# Nanobody substitutions against Protein yippee-like

The target, Protein yippee-like from Brassiceae, possibly a single domain: MGRVFVIELEGPAYTCIECHTHIGVPSDIISKEIEEVFDIHDNDIIYDFSRLFNTFPAENTFYSALQNIFCVGCANIIGIHNISQVDEGGPTTYWAMRKILHGPEGSDDEV

The starting nanobody, numbered sequentially along its chain: EVQLVESGGGVVQPGGSLRLSCVASRIDHILEIVAWYRQTPGNQRDWLATIFPDDSTNYADSVKGRFTVSRDNAKNTVYLQMNSLRPEDTALYYCRDQLFDYWGQGTLVTVSS

Predicted complex (target, then binder):
């Protein structure tokens, strides 16, 4: 892979809490109330996105179908890419931890 | 069971320089993606910089131009070169393996006249 390009999203975006890289947009949110599927001890809020941007996956999967995903800017963990339905031609989804995202700025665009 | 170990902290005058080092506690643990953070009392850790396996680097604005991350793969060691140090750089400095979420105990940097 040549030079890594960071995609700048138009409009209000969720950004990485550490380095402010653009990660996702409100219109791609499938659900803000996903059931906890992580082995995490905190009461983490998880958003389900149809797509995320500026992330890269871990090389390994766990539970056969889940990959950790990281911010391309700082490599902080963002969440999990679920590829369980890819072999059946189904969609993939992205589970992002709300606590590692800074929400979209501006009252005009607080969705 | 893997821990990171920072070293090189100390007391310097404003405008001075220090080089911090980061190694893994086990020799069979290869450092691939390493980030540096710092923490002042009462605050959360602040991200400073990350180095990737291809030696590309990203920096927080607060340190860009003054701090440089590098690595020596033969020694499995990551460095943070800190130049033009200011009193506000006084903090406990940590390295972190970003893929496995391993941290060190930190090394103290004090910038004081």
């Amino acid at each position: 892979m040549g030079r890594v390009f960071v995609i700048e999203l138009e409009g209000p975006a969720y950004t990485c809490i550490e380095c402010h890289t653009h990660i996702g947009v409100p219109s791609d949110i499938i659900s803000k109330e996903i059931e906890e599927v992580f082995d995490i001890h905190d009461n983490d809020i998880i958003y389900d996105f149809s797509r995320l941007f500026n992330t890269f996956p871990a090389e390994n999967t766990f539970y056969s179908a889940l990959q950790n995903i990281f911010c391309v800017g700082c490599a902080n963990i963002i969440g999990i890419h679920n590829i369980s339905q890819v072999d059946e031609g189904g969609p993939t989804t992205y589970w992002a931890m709300r606590k590692i995202l800074h929400g979209p700025e501006g009252s005009d665009d607080e969705v | 069971e893997v821990q990171l170990v920072e070293s090189g902290g100390g007391v310097v005058q404003p405008g001075g320089s220090l080089r911090l080092s980061c190694v893994a506690s086990r020799i069979d643990h290869i450092l691939e993606i390493v980030a540096w953070y710092r923490q002042t009392p009462g605050n959360q850790r602040d991200w400073l910089a990350t180095i990737f396996p291809d030696d590309s680097t990203n920096y927080a604005d607060s340190v860009k131009g003054r701090f440089t991350v590098s690595r020596d793969n033969a020694k499995n060691t990551v460095y943070l070169q800190m130049n033009s140090l200011r009193p506000e750089d006084t903090a406990l400095y940590y390295c972190r393996d970003q893929l496995f979420d391993y941290w060190g105990q930190g090394t103290l940097v004090t910038v004081s006249s």

The site centres on the target's Gly73–Asn76 loop, flanked by strand residues Phe56 and Phe70 and loop residues Glu18 and Cys19. All structures and outcomes are computed, with each effect judged by comparing predicted interfaces. Each trial makes one substitution in the template, the best design so far.

Trial 1. Q: What does N58H do in CDR2? A: The modelled interface deteriorates sharply. The binder's Asn58 lies against target Gly73 and hydrogen-bonds to its backbone, whereas histidine yields no reliable pose. A bulkier ring may be unable to reproduce that bond.

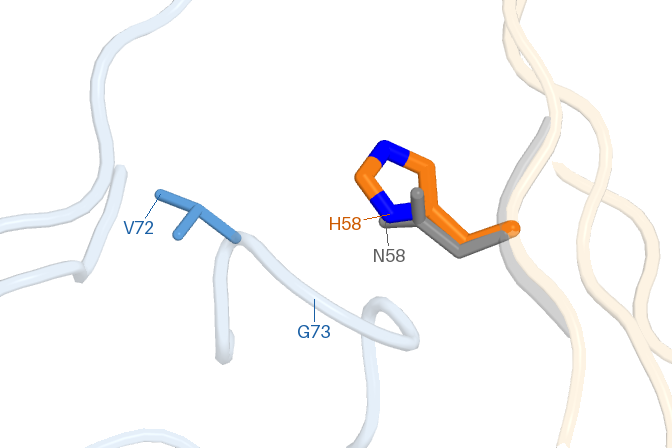
N58H overlaid on the template's pose near target Val72 and Gly73, with the old side chain gray, the new one orange and target residues blue. These views use one predicted model apiece and draw its polar contacts as dashes; the description keeps to bonds found in a majority of the models.

Trial 2. Q: How does I33F fare in CDR1? A: It brings a large deterioration. The binder's Ile33 rests against target Phe56, but the variant cannot be placed with confidence. Phenylalanine is also hydrophobic, so its size or shape is the likelier problem.

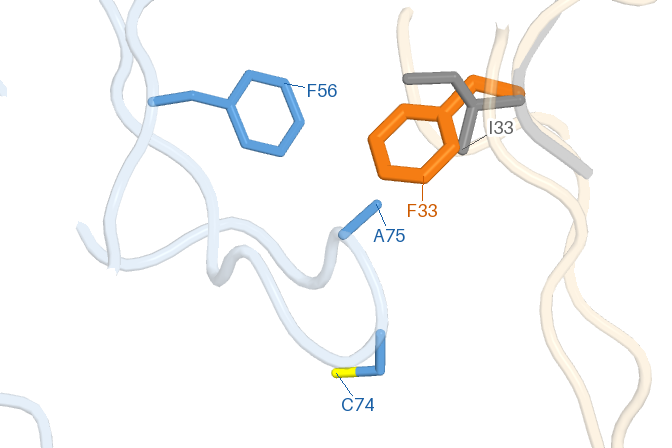
I33F overlaid on the template's pose near target Phe56, Cys74 and Ala75.

Trial 3. Q: What follows from F100G in CDR3? A: The modelled interface improves, and F100G joins the template. Neither residue makes a lasting target contact here, so contacts do not explain the gain. Glycine might let the loop settle more easily.

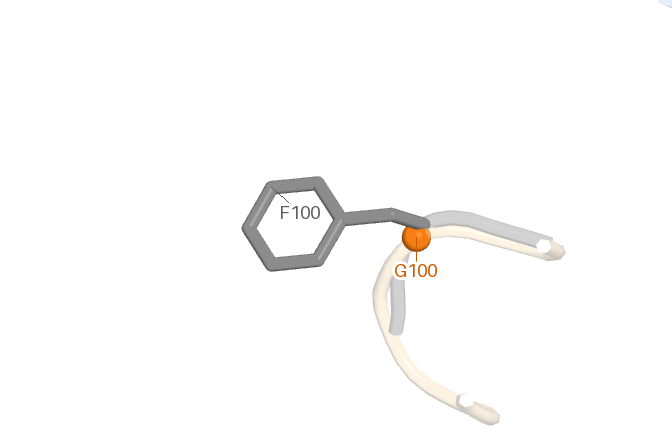
F100G, with no target residue close enough to be drawn.

Trial 4. Q: And R96G, also in CDR3? A: The modelled interface deteriorates severely. The binder's Arg96 hydrogen-bonds to target Asn76, and with glycine the pose becomes uncertain. Losing both the long side chain and its hydrogen-bond donors probably leaves this edge unsupported.

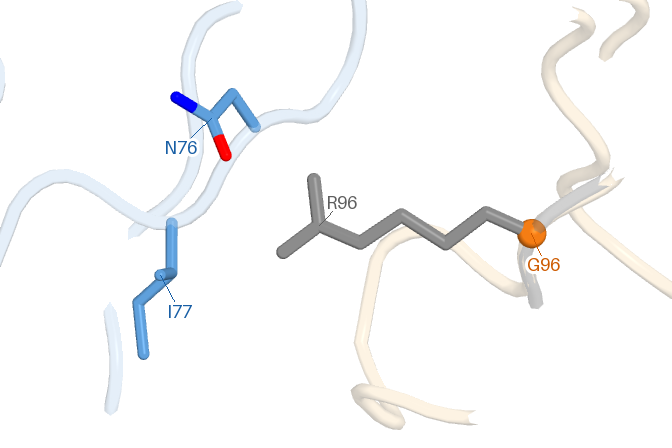
R96G overlaid on the template's pose near target Asn76 and Ile77.

Trial 5. Q: What is the effect of T50F in CDR2? A: A steep deterioration follows. The binder's Thr50 touches target Cys74 and hydrogen-bonds to its backbone, while the variant has no dependable pose. There is probably too little room for a ring so near the target loop.

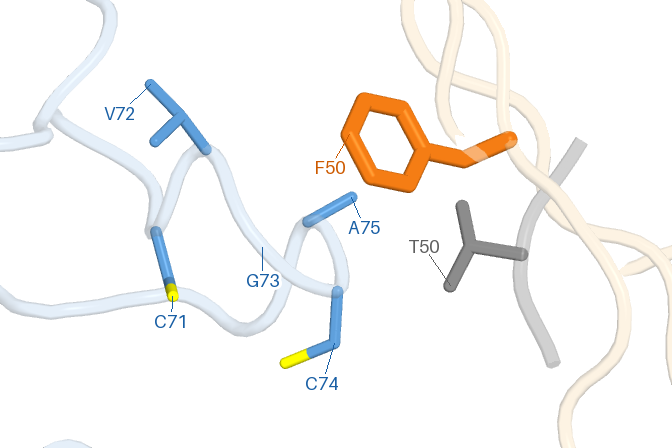
T50F beside the target stretch from Cys71 to Ala75.

Trial 6. Q: How does the model respond to D101L in CDR3? A: The interface deteriorates markedly, leaving no credible pose. The binder's Asp101 has no consistent target contact in this template, so no lost contact accounts for the result. Its carboxylate may help shape CDR3.

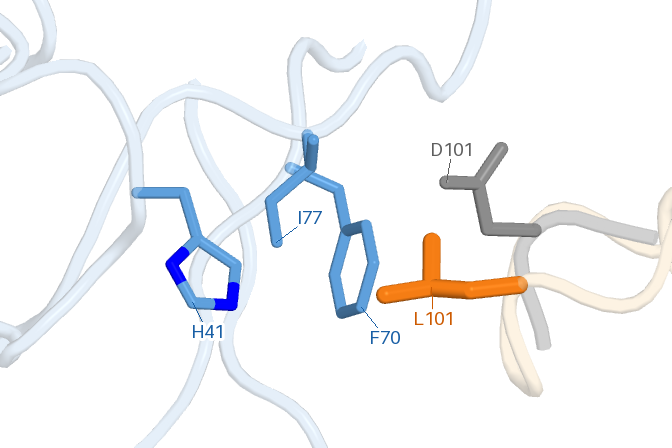
D101L near target His41, Phe70 and Ile77.

Trial 7. Q: What comes of Q98V in CDR3? A: Here the modelled interface deteriorates greatly. The binder's Gln98 hydrogen-bonds to the backbone of target Cys74 and leans on Ala75. Valine is shorter and has no polar tip, which may be why its variant finds no convincing pose.

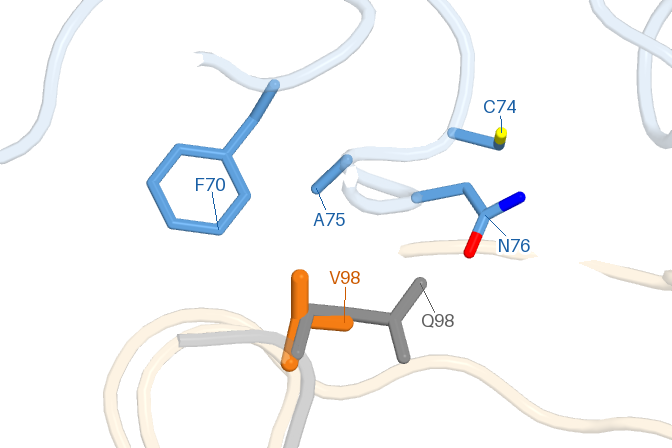
Q98V overlaid on the template's pose near target Phe70, Cys74, Ala75 and Asn76.

Trial 8. Q: What does I33V do in CDR1? A: The modelled interface holds about level, and the template keeps isoleucine. The binder's Val33 gives up the contact with target Phe56 and only grazes Ala75. Meanwhile the binder's Leu99 comes to rest on Phe56, perhaps compensating.

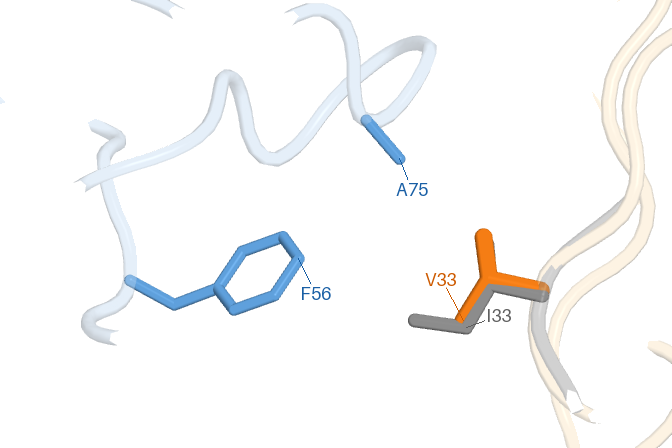
I33V near target Phe56 and Ala75.

Trial 9. Q: How does P53D fare in CDR2? A: It improves the modelled interface and is carried forward. Neither proline nor aspartate holds a target contact, but the neighbouring binder residue Phe52 gains one with target Cys74. The benefit may be indirect, through a small adjustment of CDR2.

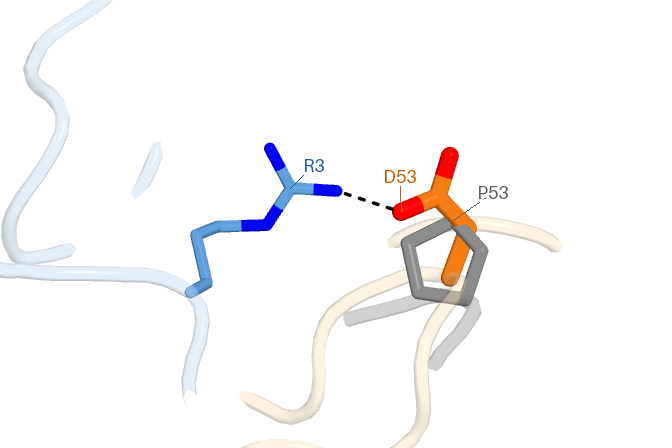
P53D near target Arg3.

Trial 10. Q: What happens with L99E in CDR3? A: The modelled interface deteriorates heavily. The binder's Leu99 sits against target Phe70, and glutamate leaves the pose in doubt. A negative charge is plausibly unwelcome beside that ring and the nearby target Glu59.

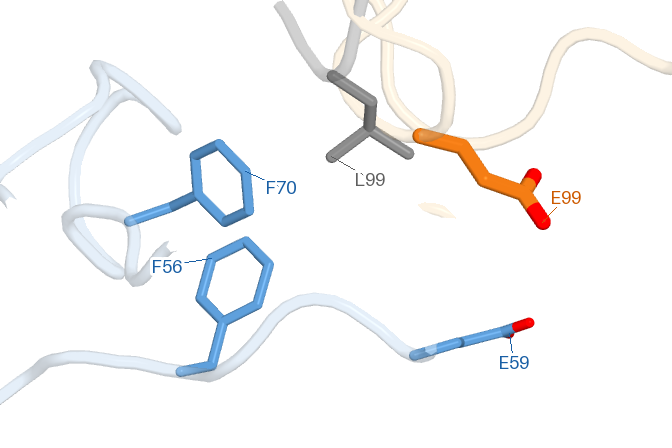
L99E near target Phe56, Glu59 and Phe70.

Trial 11. Q: And I33M in CDR1? A: The result is a large deterioration. The binder's Ile33 contacts target Phe56, while methionine gives no trustworthy pose. Since valine is tolerated and phenylalanine is not, this position seems to need a compact, beta-branched side chain.

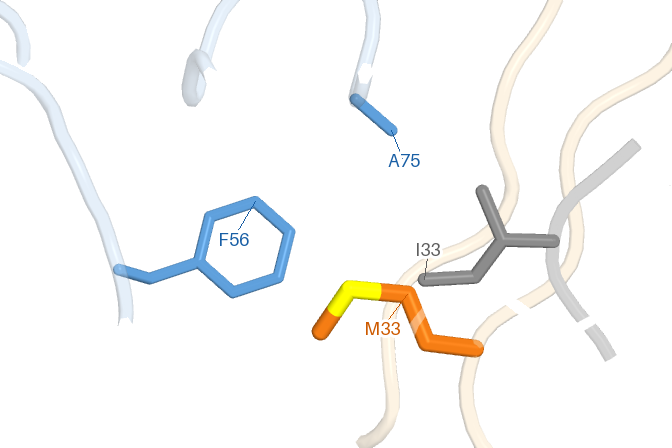
I33M near target Phe56 and Ala75.

Trial 12. Q: What is the effect of N58Q in CDR2? A: The modelled interface deteriorates sharply. The binder's Asn58 bonds to the backbone of target Gly73, and glutamine, the same amide one carbon longer, gives no secure pose. Together with histidine, this suggests that exact reach matters.

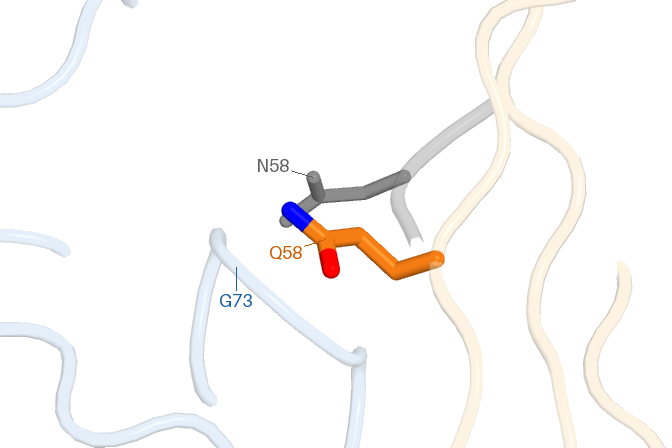
N58Q near target Gly73.

Trial 13. Q: What follows from T50G in CDR2? A: The modelled interface improves greatly, and T50G enters the template. Binder position 50 loses its hydrogen bond to target Cys74 and now only brushes that residue. The pose shifts: the binder's Tyr37 gains hydrogen bonds to target Asn76 and the Ile77 backbone, and its Glu32 approaches the like-charged target Glu59. The binder's Trp47 leaves target Cys19, Arg96 loses its bond to target Asn76, and Gln98 its bond to the target Cys74 backbone. Given the phenylalanine result, free space here probably lets the target loop seat better.

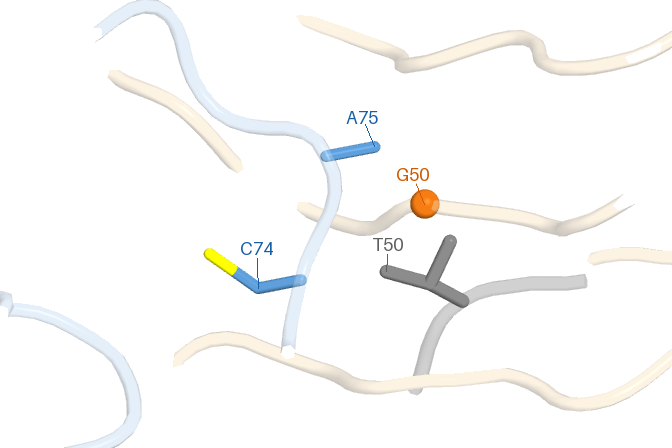
T50G near target Cys74 and Ala75.

Trial 14. Q: How does E32L fare in CDR1? A: A severe deterioration results, with no reliable pose. The binder's Glu32 lies near target Glu59, so removing its charge might have relieved repulsion. The contacts do not explain the loss.

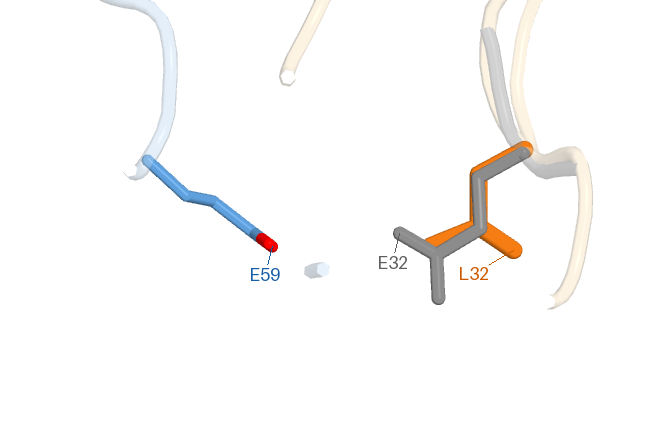
E32L overlaid on the template's pose near target Glu59.

Trial 15. Q: What does L99R do in CDR3? A: The modelled interface is essentially unchanged, so leucine stays. In the shifted pose, both residues lie against target Phe56 and Glu59 and form a backbone-to-backbone hydrogen bond with Glu59. Arginine's long stem can apparently stand in for leucine, without the negative charge that glutamate brings.

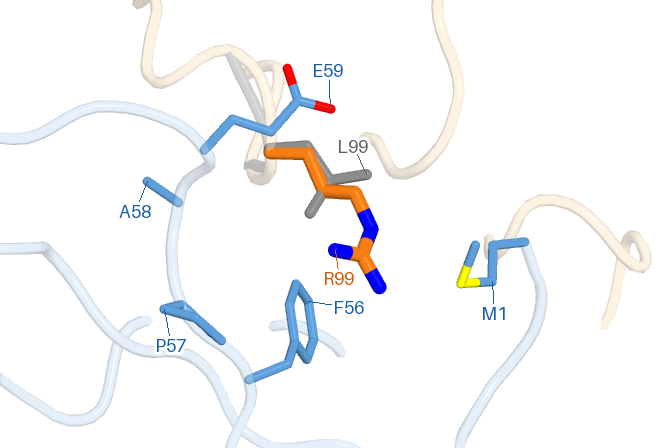
L99R near target Met1 and the stretch from Phe56 to Glu59.

Trial 16. Q: What comes of Q98R in CDR3? A: The modelled interface deteriorates drastically. The binder's Gln98 now contacts target Phe56 and Phe70 and hydrogen-bonds to the Ala75 backbone, while arginine gives no dependable pose. Arginine may be too large and charged for this spot, where valine seems too short and nonpolar.

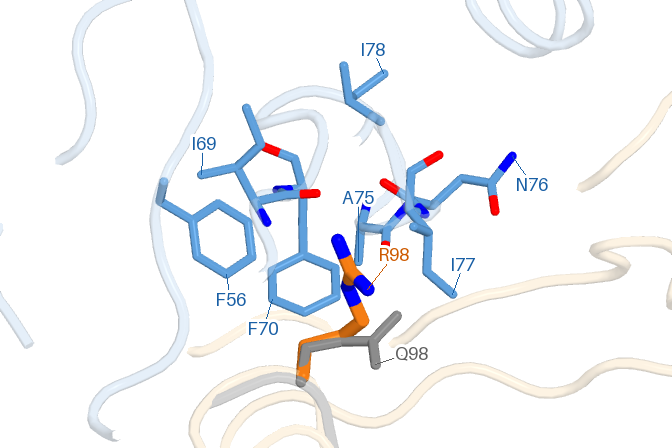
Q98R overlaid on the template's pose near target Phe56, Phe70, Ala75 and Asn76.

The best design comes from trial 13 and carries T50G, P53D and F100G. Its modelled interface is confidently placed and greatly improved over the start.

Final sequence: EVQLVESGGGVVQPGGSLRLSCVASRIDHILEIVAWYRQTPGNQRDWLAGIFDDDSTNYADSVKGRFTVSRDNAKNTVYLQMNSLRPEDTALYYCRDQLGDYWGQGTLVTVSS

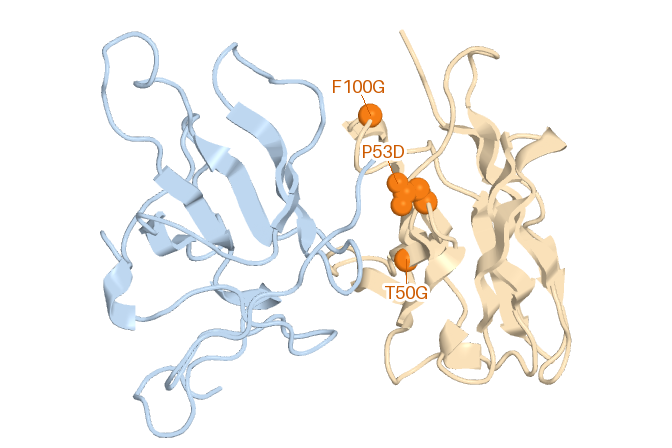
The whole final complex, with the target pale blue, the binder pale orange and the changed side chains as orange spheres.

For this target, the predictions favor a binder that hydrogen-bonds along the Gly73–Ile77 loop and covers Phe56 and Phe70. The binder's Asn58, Trp47 and Gln98 bond to the backbones of target Gly73, Cys74 and Ala75, respectively, and its Tyr37 to target Asn76 and Ile77. The binder's Ile33, Phe52, Gln98 and Leu99 cover target Phe56, while Arg96 and Gln98 meet target Phe70. At the edges, the binder's Asp101 bonds to target Asn68, its Gly100 backbone to target Asn60, and its Gln44 to target Asp44 and Lys99.

Among the binder positions tested, the predictions favor glycine at 50 and 100, aspartate at 53, isoleucine or valine at 33, and leucine or arginine at 99. They also favor keeping Glu32, Asn58, Arg96, Gln98 and Asp101. They disfavor bulk at 33 and 50, longer side chains at 58, glycine at 96, valine or arginine at 98, glutamate at 99, and leucine at 32 or 101.